Biochemist: The target is a DUF2283 domain-containing protein from Candidatus Collierbacteria.

Target sequence: MVYKPLIIQYSNGKELIIKPDTVSGEILYSPENDHELHYARITTGSNGEVSVDTLCGLDVGDFTQGLFFETIEDGINRLLSRCSYCFMD

Starting antibody Fv, numbered sequentially along each chain: VH: EVQLQQSGPVLVKPGASVKISCKASGYTFTKYYLHWVRQSNGKSLEWIGRIKPKKGKTSYKHNFKDKASLTVDKSSSTAYMELHSLTSEDSAVYYCARGINDYWGQGTTLTVSS VL: QAVVTQESALTTSPGETVTLTCRSSTGAETRFQFINWVQEKPDHLFTGLIAGTSKRFPGVPARFSGSLIGDKAALTITGAQTEDEAIYFCALLPIRPRVFGGGTKLTVL

The two are predicted to dock like this:
Amino acid sequence: MVYKPLIIQYSNGKELIIKPDTVSGEILYSPENDHELHYARITTGSNGEVSVDTLCGLDVGDFTQGLFFETIEDGINRLLSRCSYCFMD
Amino acid sequence: EVQLQQSGPVLVKPGASVKISCKASGYTFTKYYLHWVRQSNGKSLEWIGRIKPKKGKTSYKHNFKDKASLTVDKSSSTAYMELHSLTSEDSAVYYCARGINDYWGQGTTLTVSS
Amino acid sequence: QAVVTQESALTTSPGETVTLTCRSSTGAETRFQFINWVQEKPDHLFTGLIAGTSKRFPGVPARFSGSLIGDKAALTITGAQTEDEAIYFCALLPIRPRVFGGGTKLTVL
């Protein structure tokens, strides 16, 4: 069975398309009710499984309830603070 | 203080199953995923799998897919790993750890002996 | 499949600076990999040191620092102490499974 690509919509309306059985580059994500901006990666399995893994190791729950951001500025404009583990200075 | 307290050492015969617990305290249990790792003969670490406590979603290393079963009990903030069809090759120290590897359990020694 | 390589053993003396390294066989860990450093002391005592290449966990002494040097992650101990004698693992956050290096046994004489 061939699984469809995962389509991620950023907060600005733009789309990111992720093939099955792959790992995305770094993306910006805030889980529902987390109030912080995180670096994450999306892993898609060959079997249609999807996981969102933050650098800081969150259980993000249902990742579709969170927000993806194209830029850090987009997250700051939503009044998110930067996770101290995800952002290096 | 974050703590991961594991169940005590286990000695069993080949073919048995065992269930190892990992009780978390000092943080919101559902905030971070947990993963399980084993260390055989003081050698390198082998990743077994992980569990996301909110919904119990699991992911396993391929060679552990039929060996290990991960569960959680959110009401007791406890994660469990059941190991099946044990052989002497499964003798090791087993650890739970938070996904970022900041806090580890103290380890559970499993000895499989005829 | 990624293989993570670490020095098998290093020897240092109290007060000296020592650097441990961690490299993926794919060479991808510098831009698209999450790196964690973990210390194992006697009696299987595992403690996290550094997340995301350079962030020290709370309570980790300032003598421990993380960095990237080219395509390698590095753990530097500035002013090593006898209590720093331990095995140090790096971990790569992969697709599946998580990948650990073989560990570096640090001896402080």
């Amino acid at each position: 069975m061939v699984y469809k690509p995962l389509i991620i919509q950023y907060s600005n309306g733009k789309e990111l398309i992720i093939k099955p059985d792959t790992v995305s580059g770094e993306i910006l994500y805030s889980p529902e009710n987390d109030h912080e901006l995180h670096y994450a990666r999306i892993t898609t399995g060959s079997n249609g499984e999807v996981s969102v893994d933050t650098l800081c190791g969150l259980d993000v729950g249902d990742f579709t309830q969170g927000l993806f951001f194209e830029t850090i500025e987009d997250g700051i404009n939503r009044l998110l603070s930067r996770c101290s583990y995800c952002f290096m200075d | 203080e974050v703590q991961l307290q594991q169940s005590g050492p286990v000695l069993v015969k080949p073919g048995a199953s065992v269930k190892i617990s990992c009780k978390a305290s000092g943080y919101t249990f559902t905030k971070y995923y947990l993963h399980w790792v084993r260390q055989s003969n003081g050698k390198s670490l082998e990743w077994i799998g992980r569990i996301k406590p909110k919904k119990g979603k699991t992911s396993y290393k391929h060679n552990f897919k039929d060996k290990a079963s991960l569960t959680v009990d959110k009401s007791s903030s406890t994660a469990y790993m059941e190991l099946h069809s044990l052989t002497s090759e499964d003798s090791a120290v087993y650890y739970c750890a938070r996904g970022i590897n900041d806090y580890w359990g103290q380890g559970t020694t499993l000895t499989v002996s005829s | 499949q990624a293989v993570v390589t670490q020095e098998s053993a290093l020897t240092t003396s109290p007060g000296e600076t020592v650097t441990l390294t961690c490299r993926s066989s794919t060479g991808a860990e510098t831009r698209f990999q999450f790196i964690n450093w973990v210390q194992e002391k006697p009696d299987h005592l595992f403690t996290g040191l550094i997340a995301g290449t350079s962030k020290r966990f709370p309570g980790v002494p300032a003598r421990f620092s993380g960095s990237l040097i080219g395509d390698k992650a590095a753990l530097t101990i500035t002013g090593a102490q006898t209590e720093d004698e331990a095995i140090y693992f790096c971990a790569l956050l992969p697709i599946r499974p998580r990948v650990f290096g073989g560990g570096t046994k640090l001896t402080v004489l």

Structural biologist: All structures and outcomes here come from computer prediction, not measurement, so real binding may differ.

Biochemist: The first candidate is heavy p.Tyr32Glu + light p.Phe57Leu. What do the original rings touch?

Structural biologist: Heavy Tyr32, in CDR-H1, rests against target Leu58, and light Phe57, in CDR-L2, against target Tyr85. Predicted binding is much weaker, with no reliable pose. Either lost ring could be responsible.

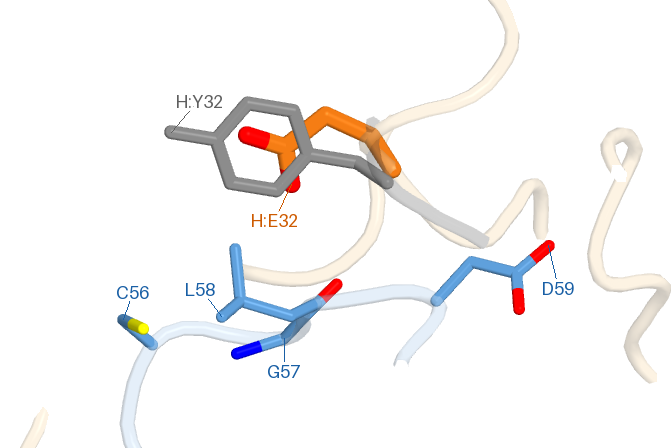
Heavy p.Tyr32Glu overlaid on the parent's pose near target Leu58, with the old side chain gray, the new orange and target residues blue. Throughout, dashed lines are the polar contacts of just the one model drawn; the description keeps to bonds found in a majority of the models.

Biochemist: What about heavy p.Ile100Leu + light p.Arg31Leu?

Structural biologist: Heavy Ile100, in CDR-H3, contacts target Cys56 and Tyr85; light Arg31, in CDR-L1, grazes target Glu26 and Arg41. The candidate is predicted to bind more weakly. Heavy Leu100 keeps both partners, while light Leu31 has none. Altered shape or lost charge might explain it.

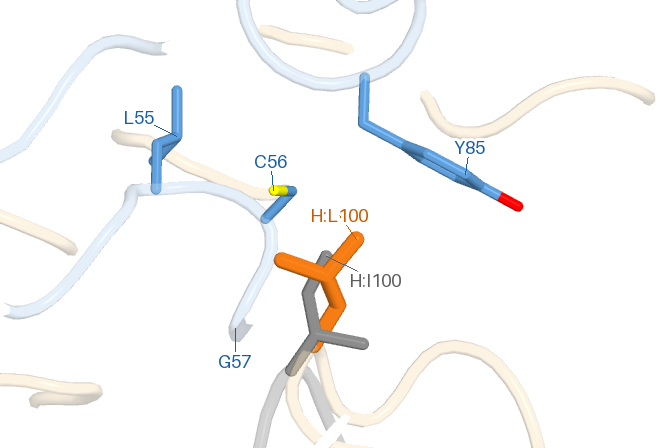
Heavy p.Ile100Leu beside target Cys56 and Tyr85.

Biochemist: And heavy p.Lys54Asn + light p.Phe57Leu?

Structural biologist: Heavy Lys54, in CDR-H2, lies against target Asp59 and hydrogen-bonds with it; light Phe57 meets target Tyr85. Predicted binding is far weaker, again without a credible pose. The recurring light change is suspect, but never appears alone.

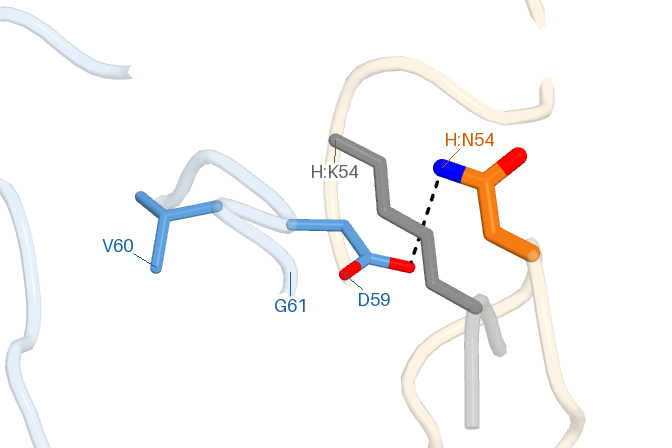
Heavy p.Lys54Asn near target Asp59.

Biochemist: Next comes heavy p.Lys54Gly + light p.Arg31Thr.

Structural biologist: These replace the lysine on target Asp59 and the arginine near target Glu26. The pair is predicted to bind more weakly. Glycine retains only its backbone hydrogen bond to Asp59, and threonine makes no lasting contact. Either lost positive charge could matter near these acids.

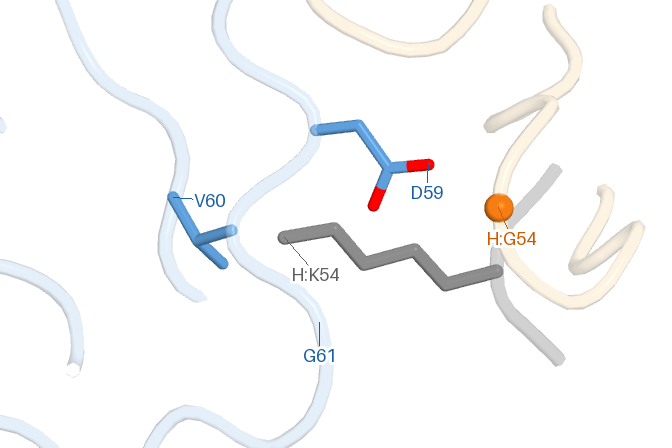
Heavy p.Lys54Gly near target Asp59.

Biochemist: What does heavy p.Tyr33Lys do?

Structural biologist: This CDR-H1 tyrosine sits on target Gly57, with a hydrogen bond between their backbones. Predicted binding is stronger, making this the parent. Lysine keeps that bond, lies along target Leu58 and forms a salt bridge with target Asp53. Its long, positively tipped side chain seems to suit both neighbors.

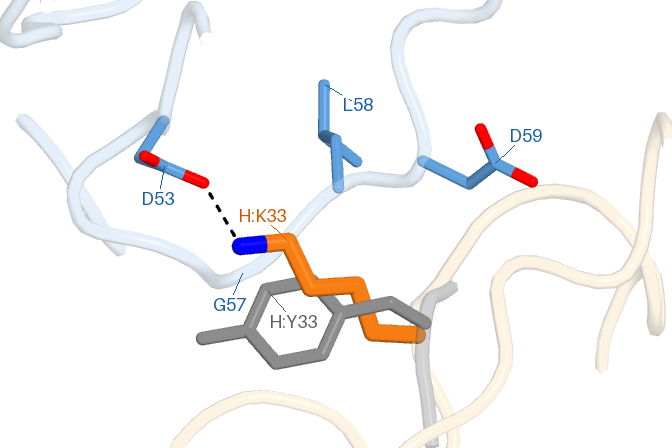
Heavy p.Tyr33Lys among target Asp53, Gly57 and Leu58.

Biochemist: How about heavy p.Ile100His?

Structural biologist: In this parent, the isoleucine touches target Cys56. The candidate is predicted to bind more weakly, although histidine hydrogen-bonds to that cysteine's backbone and reaches target Tyr85. With the earlier leucine result, this suggests isoleucine's branched, nonpolar shape fits best.

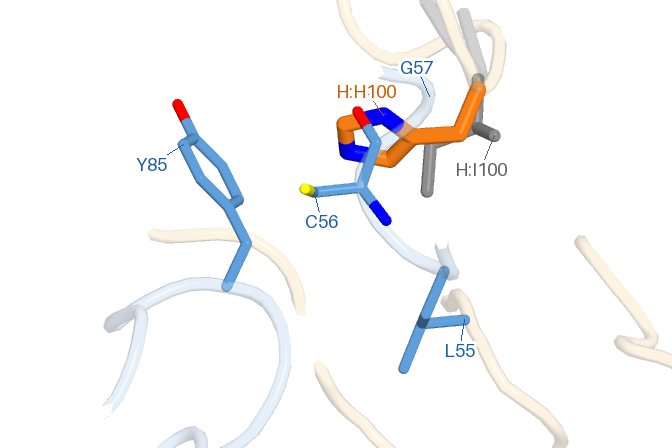
Heavy p.Ile100His beside target Cys56 and Tyr85.

Biochemist: Then heavy p.Lys33Tyr + light p.Gln33Ser?

Structural biologist: Heavy Lys33 engages target Asp53, Gly57 and Leu58; light Gln33 has no consistent partner. Predicted binding is weaker. Serine skims target Arg41, and tyrosine keeps only Gly57, with heavy Arg50 bridging to Asp53 instead. Undoing the earlier gain is the likely cause.

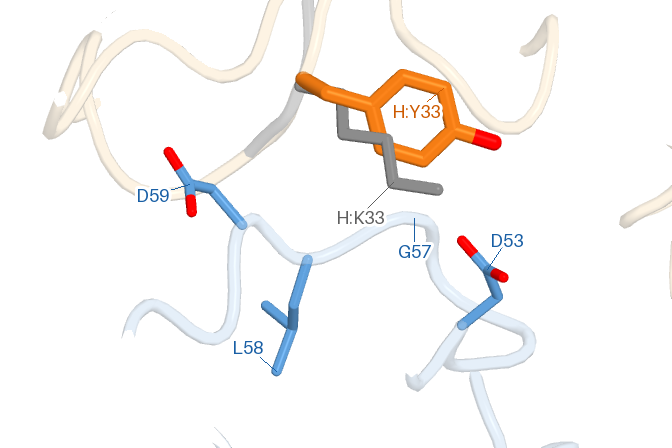
Heavy p.Lys33Tyr near target Asp53 and Gly57.

Biochemist: And light p.Phe32Gly?

Structural biologist: That CDR-L1 ring leans on target Arg41. Without it, the antibody is predicted to bind more weakly. Glycine only brushes target Val23 and Arg41, so the loss probably reflects missing aromatic surface and a floppier loop.

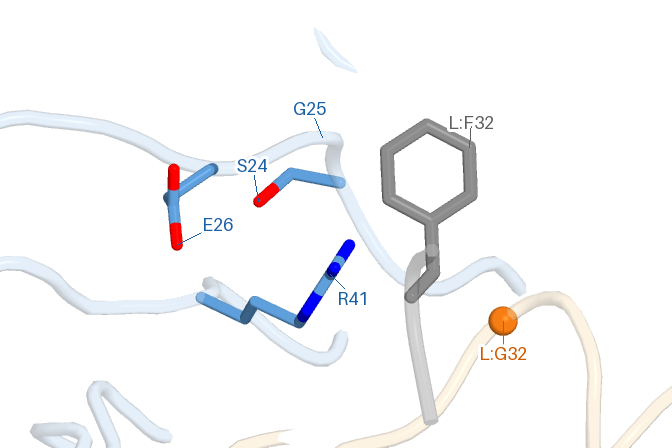
Light p.Phe32Gly near target Glu26 and Arg41.

Biochemist: What happens with light p.Pro94His?

Structural biologist: This CDR-L3 proline makes no regular contact. The candidate is predicted to bind more tightly and becomes the parent. Histidine rests on target Leu55 and hydrogen-bonds to its backbone, while its own backbone bonds to target Arg41. Light Arg31 also settles against target Glu26. Hydrogen-bond donors, which proline lacks, plausibly help.

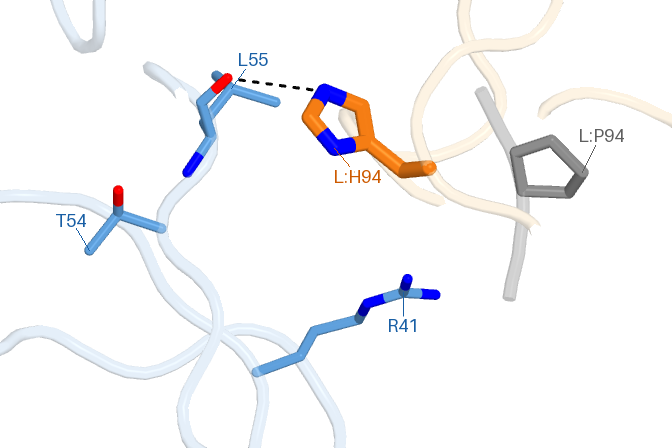
Light p.Pro94His near target Arg41 and Leu55, with the old binder overlaid on the new pose.

Biochemist: What about heavy p.Lys54Tyr?

Structural biologist: The lysine still grips target Asp59. Predicted binding is much weaker. As with glycine, only the bond from the binder's backbone survives. Apparently a bulky, neutral ring cannot reproduce lysine's packing and side-chain hydrogen bond.

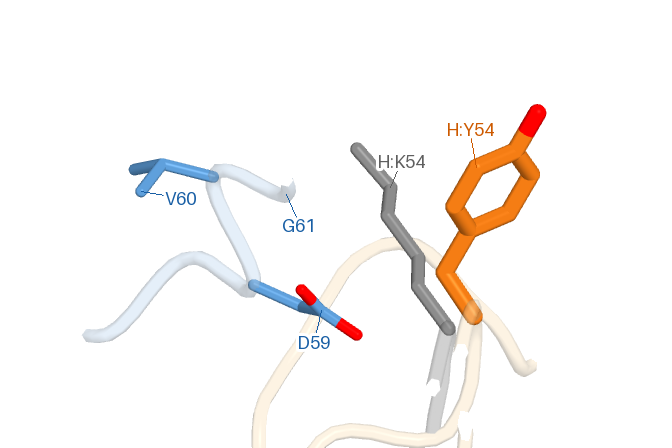
Heavy p.Lys54Tyr near target Asp59.

Biochemist: Next is light p.Thr53Pro + light p.Pro58Ile.

Structural biologist: Neither original CDR-L2 residue steadily touches the target. Together the changes are predicted to bind more tightly, and both enter the parent. Light Pro53 nestles against target Met88, and light Ile58 grazes target Tyr85. Added nonpolar contact or a reshaped loop may help, though neither change can be credited individually.

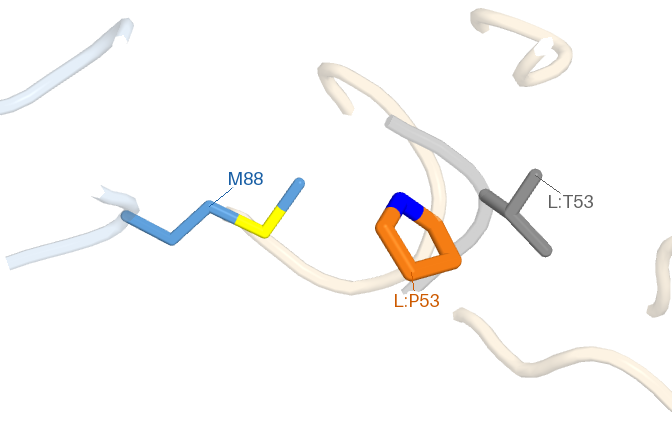
Light p.Thr53Pro beside target Met88.

Biochemist: And heavy p.Asp102Val?

Structural biologist: This CDR-H3 aspartate has no stable target partner. Predicted binding is far weaker. Valine reaches target Tyr85, but the pose shifts, costing heavy Pro53 its packing and heavy Lys54 its hydrogen bonds with target Asp59. The aspartate may support the loop's shape.

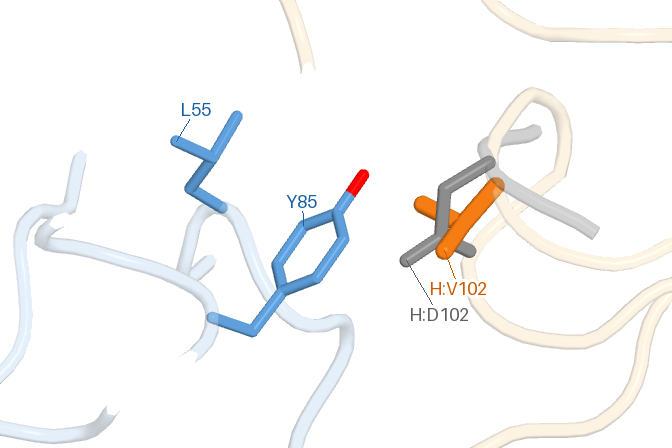
Heavy p.Asp102Val near target Leu55 and Tyr85, with the old binder overlaid on the new pose.

Biochemist: How does heavy p.Lys52Asn fare?

Structural biologist: In the parent, this CDR-H2 lysine forms a salt bridge with target Asp53 and lies against target Asp59. The candidate is predicted to bind much more weakly, and no dependable pose emerges. Asparagine presumably lacks the reach and charge these acids favor.

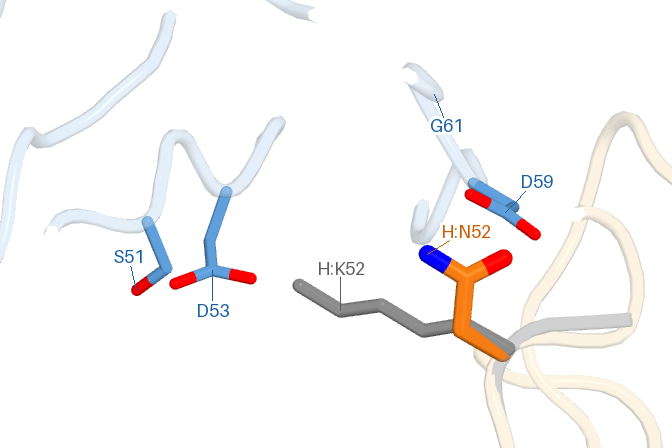
Heavy p.Lys52Asn overlaid on the parent's pose near target Asp53 and Asp59.

Biochemist: What of heavy p.Tyr32His?

Structural biologist: The tyrosine covers target Leu58. With histidine, predicted binding is weaker, even though that contact persists and heavy Lys31 gains a salt bridge with target Asp34. A smaller, more polar ring may simply suit leucine less well.

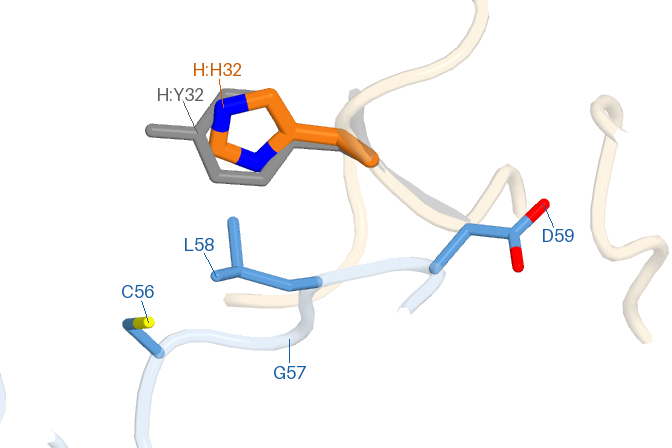
Heavy p.Tyr32His beside target Leu58.

Biochemist: And light p.Ile58Leu?

Structural biologist: The isoleucine only skims target Tyr85. Predicted binding is essentially unchanged, so the parent stays. Leucine skims it too, while light Lys55 loses contact with target Met88. This peripheral position seems to accept either shape.

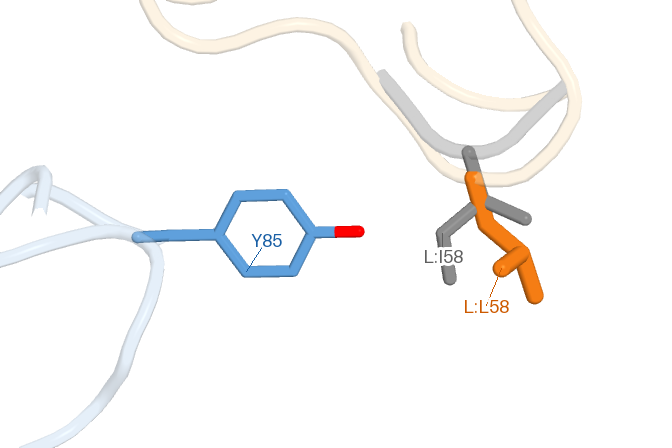
Light p.Ile58Leu near target Tyr85.

Biochemist: What about light p.Gly52Thr?

Structural biologist: That CDR-L2 glycine has just a glancing contact with target Met88. The candidate is predicted to bind about as tightly and is not kept. Threonine remains marginal. Light Asn36 and Ala51 gain contacts with target Tyr85, with no evident benefit.

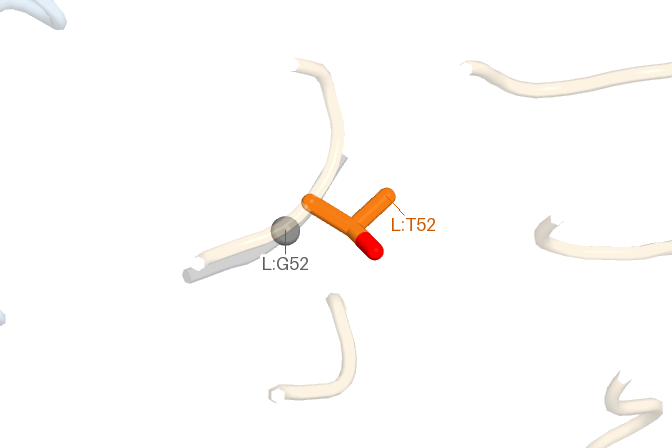
Light p.Gly52Thr, with no target residue close enough to be drawn.

Biochemist: Which design comes out best overall?

Structural biologist: The one carrying heavy p.Tyr33Lys + light p.Thr53Pro + light p.Pro58Ile + light p.Pro94His. It is predicted to bind much more tightly than the starting antibody, with a confidently modelled interface.

Final sequence: VH: EVQLQQSGPVLVKPGASVKISCKASGYTFTKYKLHWVRQSNGKSLEWIGRIKPKKGKTSYKHNFKDKASLTVDKSSSTAYMELHSLTSEDSAVYYCARGINDYWGQGTTLTVSS VL: QAVVTQESALTTSPGETVTLTCRSSTGAETRFQFINWVQEKPDHLFTGLIAGPSKRFIGVPARFSGSLIGDKAALTITGAQTEDEAIYFCALLHIRPRVFGGGTKLTVL

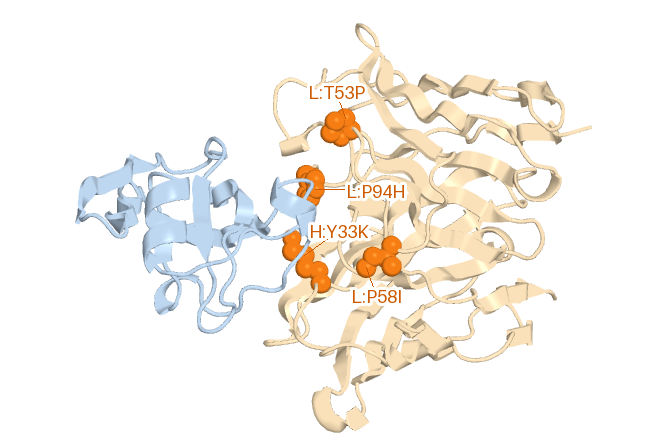
The final complex, with the target pale blue, the binder pale orange and side chains differing from the start as orange spheres.

Biochemist: So what does this target want from a binder?

Structural biologist: The predictions favor lysines at heavy 33, 52 and 54, facing target Asp53 and Asp59, with backbone hydrogen bonds to the target's Gly57–Asp59 stretch. Beside these, they favor heavy Tyr32 on target Leu58 and heavy Ile100 on target Cys56.

On the light chain, they favor an aromatic ring at 32 against target Arg41 and a hydrogen-bonding histidine at 94 by target Leu55. Light Arg31 pairs with target Glu26, and light Pro53 and Phe57 offer nonpolar surface to target Met88 and Tyr85, though these three are never changed alone. Light 52 and 58 tolerate modest changes.

The predictions argue against neutralizing those lysines, shrinking the contacting rings or making heavy Asp102 hydrophobic. A new contact is a poor trade when it pulls the antibody off target Asp59.